# Designing a minibinder against an NTP transferase domain-containing protein

The target is an NTP transferase domain-containing protein from Gammaproteobacteria.

Target sequence: MSNDVVALVLAAGASRRFGDADKRVAALPDGRTLLAASLENLRMGFRDVRVVIGATDVPANLNLPPDVPTIRAPNAGDGMGSSIADAFRALSADPSLSGIGAAAICLGDMPWVQLETLNALCEQATEDGITRPIHQGQPGHPVIFGRAYWSQLCSLSGDQGARQLIQKYPAQCWFLTVEDAGVLTDLDYP

Starting binder: DSDEERRALRDRVKARLAELGYDLSDEYVDALMVGFDRFKGRDAVDDDFDLIIDFFDIIQNSPV

Structure prediction before any mutation:
């Protein structure tokens, strides 16, 4: 379990991609719902996990435990980049995080990332690096951004995710090869 | 000389990426090769040419 990495679970935009149903509460075969299961899994590896939700979301309707902190992303309707920017503004403004060296961007629809993968990513993370898993040659999630990048993450807008920082800083990108297909596996129902 | 060999590899990588439509600076391709060294856990050698191109593709097409 890492004290030095705060995790963000991106959950503010999921309903736009699932027709009339809210993917975030889609049932899994084991009876859990998707976002709650992803969060439960991530809380095994991260001591501090925050769920990024839309301005009007109700956490109980998302099956979130009452004790999990949430971050409102009022600009999430503008796209993934705007949701990330809102979340990192909240992290950067939180004095309880002044000693935290990195933040993980985690997806709310990937419930199968293994604990040993999360531990290894956190162990490799640095304040000036970007850390990402690779499985079978494919880069996956979560992605850990050192604190040095938080101000640039606050500047994202629209539909661009954090990919542009990865592209901009190849010398500071660390890839961890893992035998964990969960880093590539999201739940996608037609 | 290992510095000369490394510069020659960098120049080959840059030329190949230019053929693929990426007009990158010498400094950027040097940074790409530093990232590759860290990924492999060792300094790149000439035989790594194709793997460096693959590494660039991973960086360019990363999701999120």
């Amino acid at each position: 379990m890492s004290n030095d990495v705060v995790a963000l679970v991106l959950a503010a935009g999921a309903s736009r991609r699932f027709g009339d149903a809210d993917k975030r509460v889609a049932a899994l075969p084991d009876g859990r719902t998707l976002l709650a299961a992803s969060l439960e899994n991530l809380r095994m590896g991260f001591r501090d996990v925050r769920v990024v939700i839309g301005a009007t979301d109700v956490p109980a309707n998302l099956n979130l435990p009452p004790d999990v902190p949430t971050i409102r992303a009022p600009n999430a309707g503008d796209g993934m980049g705007s949701s990330i920017a809102d979340a990192f503004r909240a992290l950067s403004a939180d004095p309880s995080l002044s000693g935290i060296g990195a933040a993980a961007i985690c997806l709310g629809d990937m419930p199968w990332v293994q604990l040993e993968t999360l531990n290894a990513l956190c162990e490799q993370a640095t304040e000036d690096g970007i850390t990402r898993p690779i499985h079978q040659g494919q880069p996956g999630h979560p992605v850990i951004f050192g604190r040095a990048y938080w101000s640039q993450l606050c500047s994202l807008s629209g539909d661009q995710g954090a990919r542009q920082l990865i592209q901009k800083y190849p010398a500071q990108c660390w890839f961890l090869t893992v035998e964990d297909a969960g880093v590539l596996t999201d739940l996608d129902y037609p | 000389d290992s510095d000369e060999e490394r510069r020659a590899l960098r120049d080959r990588v840059k030329a190949r990426l230019a053929e693929l439509g990426y007009d990158l600076s010498d400094e950027y391709v040097d940074a790409l090769m530093v990232g590759f060294d860290r990924f492999k856990g060792r300094d790149a050698v000439d035989d790594d040419f194709d793997l460096i191109i693959d590494f660039f593709d991973i960086i360019q097409n990363s999701p999120v």

All structures and outcomes here are computed predictions, with no experiments behind them.

## The chain ends and the helix faces

If the binder takes on D to S at position 1, its engagement with the target will likely be preserved. Neither residue makes a lasting contact from the N-terminus. The binder's S62 slips off target I166 at no apparent cost, and the starting sequence remains the working design.

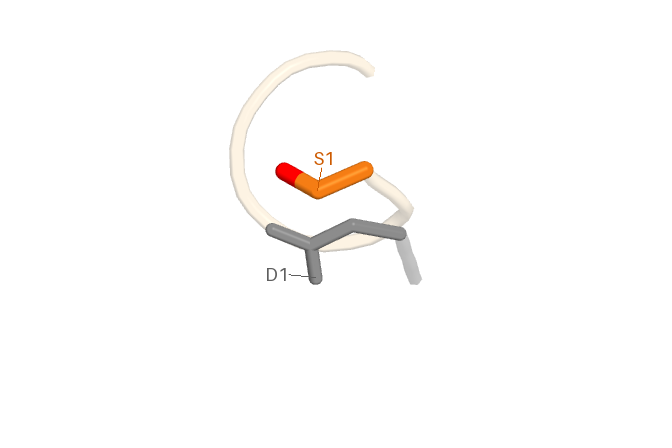
D to S at position 1, with the old side chain gray and the new one orange; target residues, blue in close-ups, are too distant to appear here. Here and below, any dashes link polar atoms that lie close in one sampled model; the discussion ignores those that don't recur across predictions.

With I to L at position 59, in helix 3, the binder is expected to track the working design closely. Isoleucine rests against target I166, Q167 and F175, while leucine keeps F175 and shifts to P170 and C173. The binder's S62 trades target I166 for R163, and its A31 loses a backbone hydrogen bond to target A171. A similarly sized aliphatic group seems to fit about as well, and I59 stays.

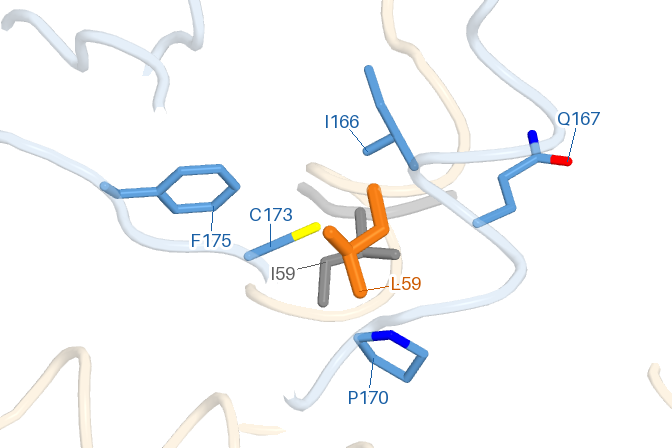
I to L at position 59, with target I166, Q167, P170, C173 and F175.

For the mutant with V to W at position 34, predicted engagement fades. Valine, in helix 2, sits against target A171, whereas the tryptophan mutant cannot be placed reliably. The indole may be too bulky, though there are no new contacts to check that against. V34 is kept.

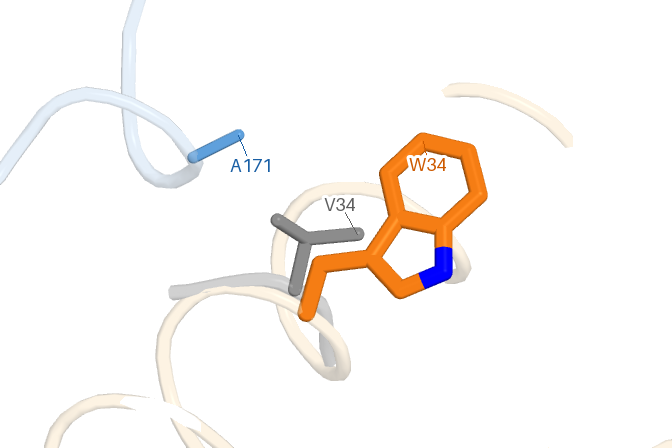
V to W at position 34, beside target A171.

If the binder takes on V to N at position 64, its C-terminus, engagement will likely be greatly enhanced. Valine touches target I105 and H141 and makes backbone hydrogen bonds to A162 and R163. Asparagine lies against target G161 instead, and the bond from binder A31 to target A171 disappears. A polar residue may suit this loop region better, but the contacts alone don't explain so large a gain. This becomes the working design.

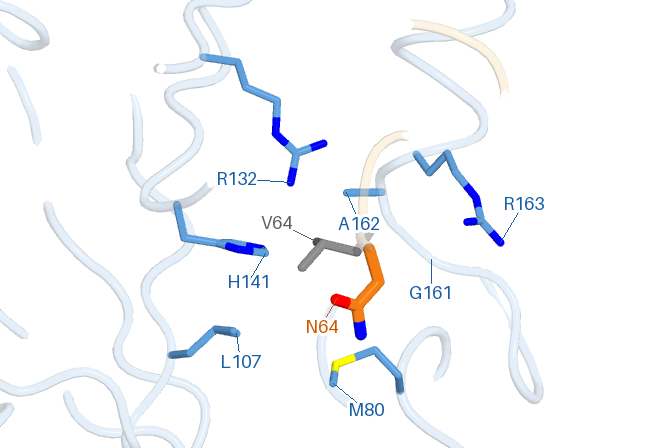
V to N at position 64, with target residues including H141, G161, A162 and R163.

## Where helix 3 meets the tail

As long as Q to D at position 60 is included, the binder is predicted to underperform the working design. Both residues hydrogen bond to target Q167 through their backbone, but aspartate replaces glutamine's packing against it with a side-chain hydrogen bond. That bond may not repay the lost packing or the added charge, so Q60 stays.

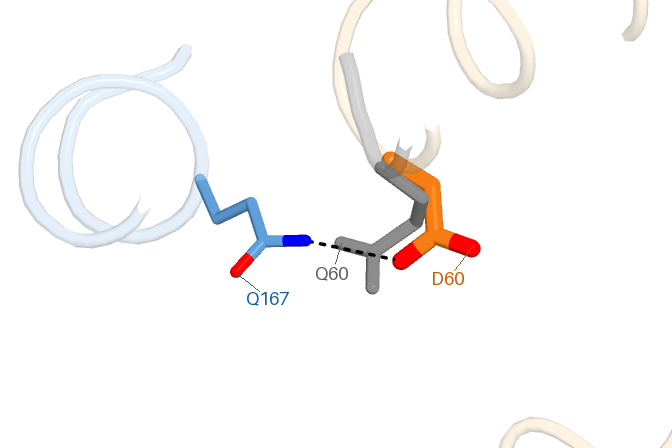
Q to D at position 60, beside target Q167.

With S to E at position 62, in the tail, modelled engagement falls sharply. Serine leans on target R163 and bonds to it through the backbone. Glutamate forms salt bridges with target R132 and R163 and touches I166, but binder I59 loses I166 and binder P63 loses its backbone bond to R132. The charge pairing looks attractive, yet the longer side chain seems to displace its neighbours. The change is dropped.

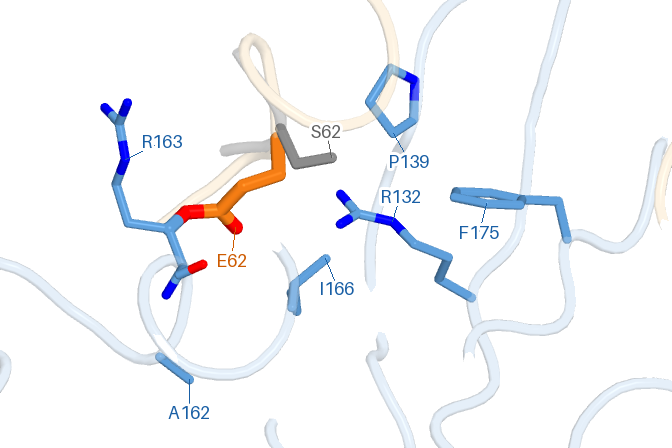
S to E at position 62, with target residues including R132, R163 and I166.

Give the binder S to A at position 62, and its engagement will likely be enhanced. Alanine keeps the backbone bond to target R163 and settles against P139, while binder A31 regains its bond to target A171. Taken with the glutamate result, this suggests a spot suited to a small, nonpolar side chain. A62 joins the working design.

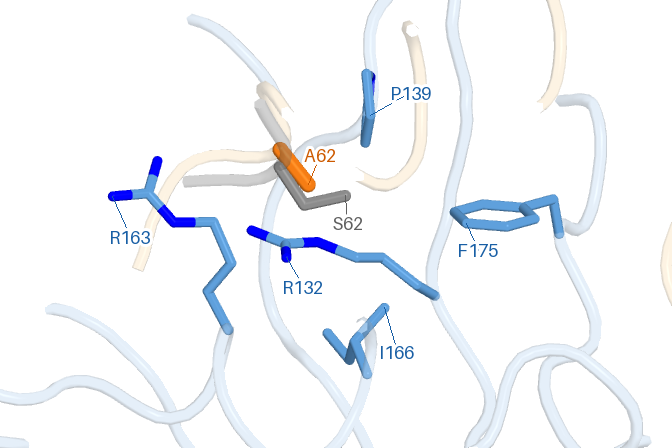
S to A at position 62, with target residues including P139 and R163.

## Helix 2 and the tail's proline

With Y to W at position 28, the binder is expected to fall short of the working design. Either ring lies against target P170 and hydrogen bonds to the backbone of Q167, so the contacts don't account for the difference. Y28 remains.

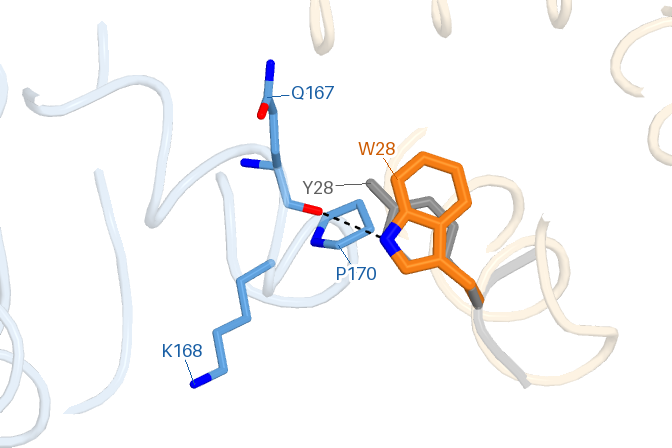
Y to W at position 28, with target Q167, K168 and P170.

For the mutant with F to W at position 39, engagement likely remains steady. Tryptophan covers target I134 and F175, as phenylalanine does, and adds a hydrogen bond to T177. Meanwhile, binder I58 loses target F175 and binder I59 loses target P170. The gain and losses may cancel, and the working design is unchanged.

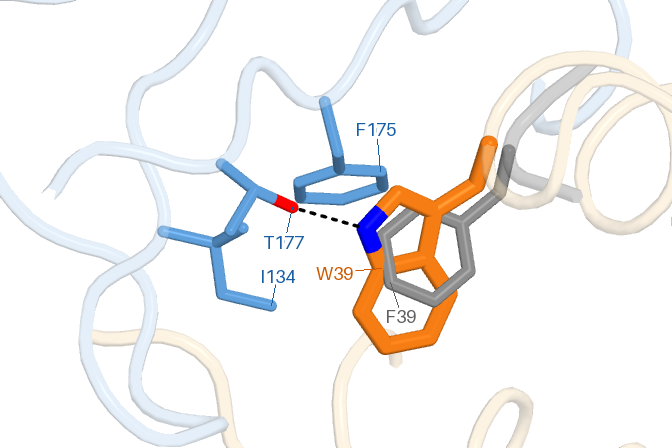
F to W at position 39, with target I134, F175 and T177.

If the binder takes on P to M at position 63, its engagement will likely be severely impaired. Proline nestles against target R132 and P139, with a backbone hydrogen bond to R132. The methionine mutant has no dependable bound arrangement. Proline restricts the backbone, so it plausibly holds the tail in shape, and it is retained.

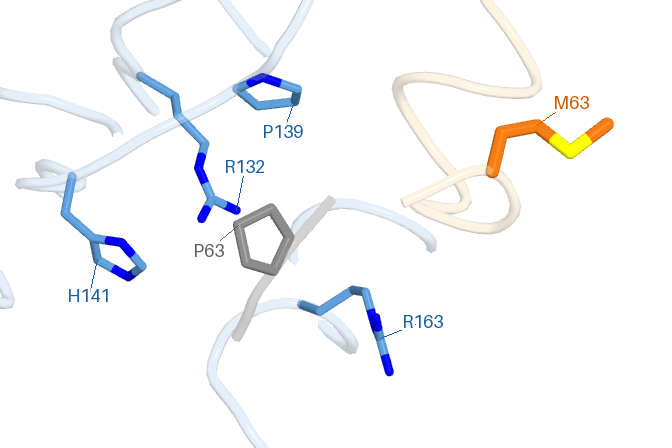
P to M at position 63, laid onto the earlier design's pose, with target R132, P139, H141 and R163.

As long as F to N at position 39 is included, the binder is predicted to outbind the working design. The ring's contacts with target I134 and F175 give way to hydrogen bonds with the backbone of C173 and F175, and binder A31 again loses its bond to target A171. An amide can both donate and accept hydrogen bonds, which probably suits this strand's backbone better than either aromatic does. N39 is carried forward.

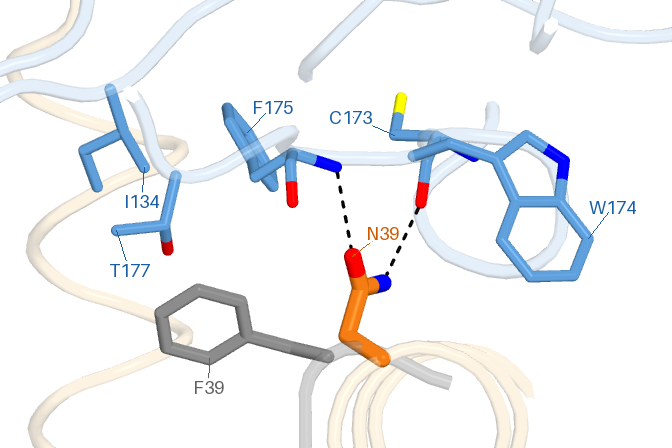
F to N at position 39, with target I134, C173, W174, F175 and T177.

## Along helices 3 and 2

With D to P at position 48, predicted engagement holds steady. Neither residue has a persistent contact with the target from this part of helix 3. Proline often disrupts helices but appears tolerated here. The working design keeps D48.

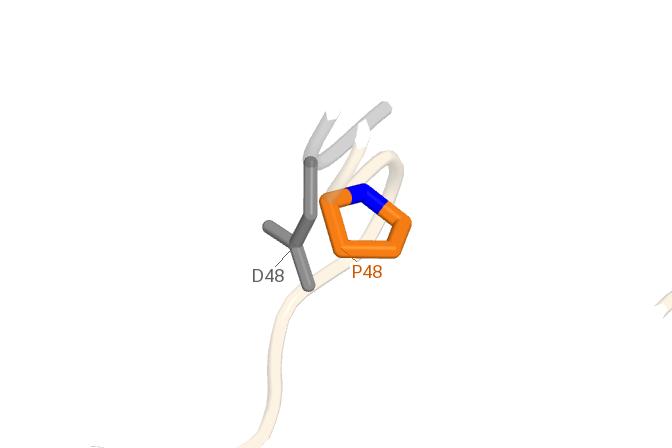
D to P at position 48, with no target residue near enough to show.

Put in I to W at position 59, and engagement will likely be much weaker. Tryptophan keeps target I166, P170 and F175 and trades Q167 for C173, while binder R38 gains a hydrogen bond to target Q172. In the binder's tail, however, P63 leaves target H141, and N64 loses the hydrogen bond it makes in the working design to the backbone of target D159. The large ring may nudge the tail out of position. I59 stays.

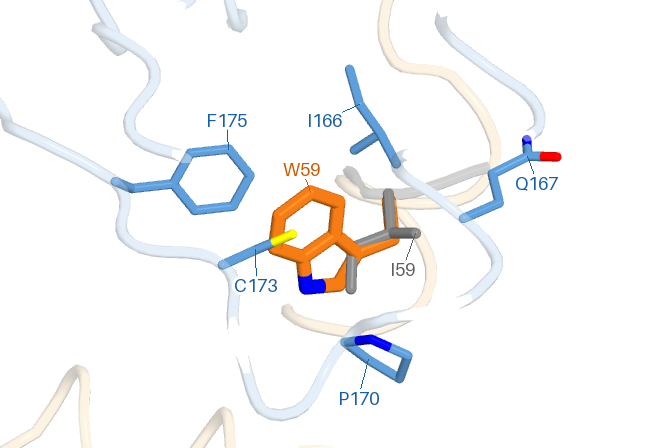
I to W at position 59, with target I166, Q167, P170, C173 and F175.

With F to L at position 55, in helix 3, the binder is expected to trail the working design by a wide margin. Leucine still touches target F175, and binder N39 now does too, but binder P63 loses target H141. These modest shifts hardly explain the size of the drop, though an aromatic ring may cover F175 more fully. F55 is kept.

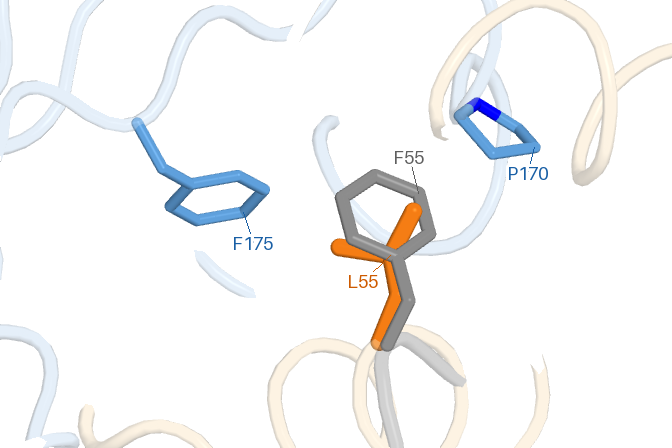
F to L at position 55, with target P170 and F175.

For the mutant with G to E at position 35, computed engagement fades drastically. Glycine only grazes target P170 and A171, yet with glutamate no convincing complex emerges. Helix 2 probably passes too close to this target loop to leave room for a long, charged side chain. G35 remains.

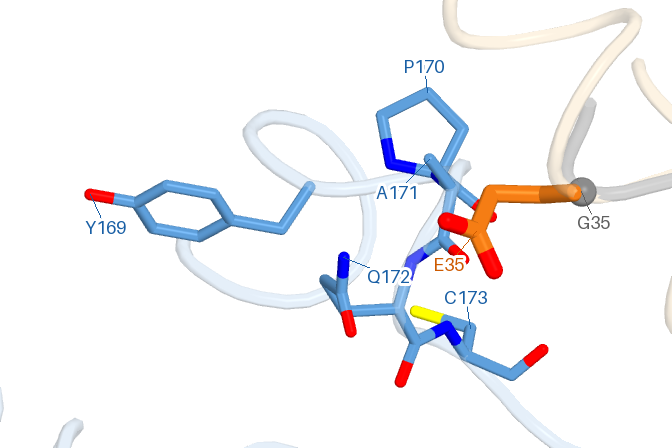
G to E at position 35, laid onto the earlier design's pose, with target Y169 through C173.

If the binder takes on I to Y at position 59, its engagement will likely be greatly impaired. Tyrosine keeps all of isoleucine's partners, reaches target C173, and adds hydrogen bonds with Q167 and the backbone of P170. Binder Q60 also gains a backbone bond to target R163. But as with tryptophan, binder N64 loses target D159, again suggesting that bulk here unsettles the tail. The change is dropped.

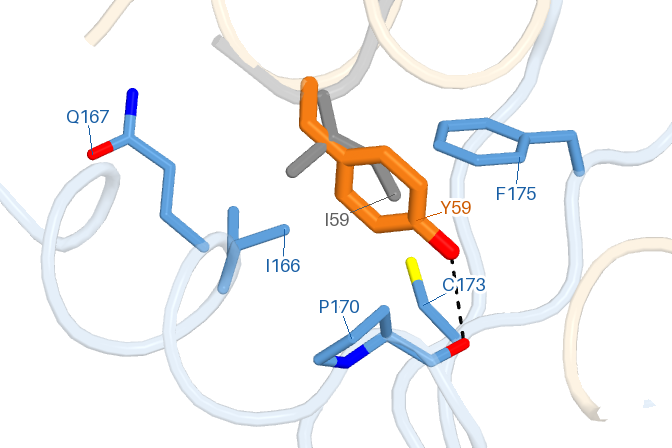
I to Y at position 59, with target I166, Q167, P170, C173 and F175.

As long as Y to R at position 28 is included, the binder is predicted to underperform the working design. Tyrosine lies against target Q167 and P170 and bonds to the Q167 backbone, while arginine merely brushes Q167. Its flexible chain seems a poor substitute for a ring against proline, so Y28 stays.

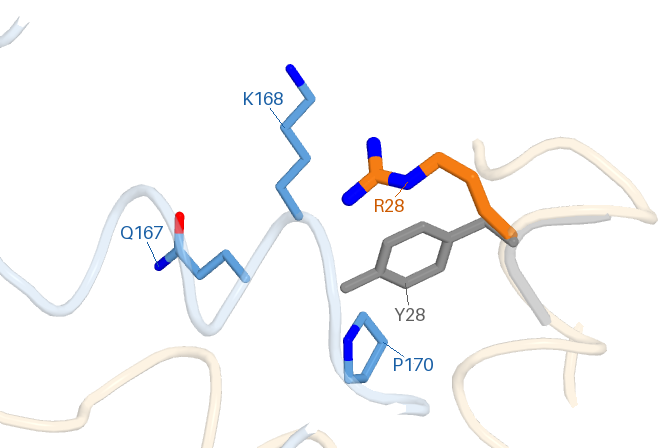
Y to R at position 28, with target Q167, K168 and P170.

## The interface as a whole

The best design carries V to N at position 64, S to A at position 62 and F to N at position 39. Its interface is confidently modelled, and it is predicted to bind far better than the starting binder.

Final binder: DSDEERRALRDRVKARLAELGYDLSDEYVDALMVGFDRNKGRDAVDDDFDLIIDFFDIIQNAPN

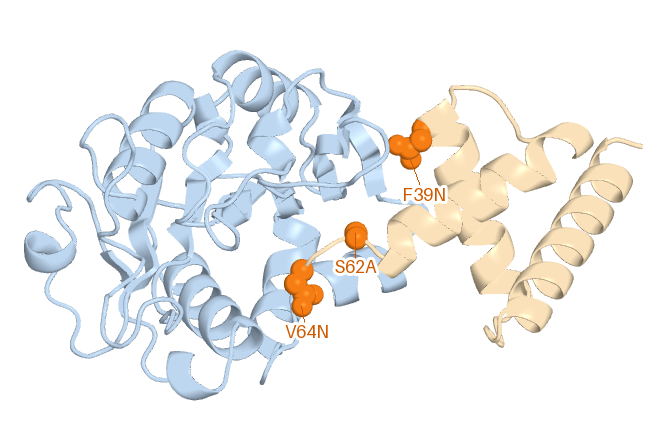
The final complex, with the target pale blue, the binder pale orange and the side chains that differ from the start as orange spheres.

The predictions favor a hydrophobic centre in which binder F55, I58 and I59 gather around target F175, with the isoleucines also reaching target I134, P139, I166 and P170. Position 55 does far better with phenylalanine than leucine. Position 59 accepts isoleucine or leucine, but large aromatics there fare badly even when they add contacts.

On helix 2, they favor tyrosine at 28 over tryptophan or arginine, and asparagine at 39 to bond with the target's strand backbone. Binder R38 also contacts target A171 and W174, though no mutant tests it. Valine at 34 and glycine at 35 face the target's P170 and A171 loop, where large replacements look best avoided.

Toward the C-terminus, the preferred residues are glutamine at 60, a small alanine at 62, a rigid proline at 63 and a polar asparagine at 64. Much of this stretch holds the target through backbone hydrogen bonds. Despite the target arginines nearby, the predictions favor leaving acidic side chains out of positions 60 and 62.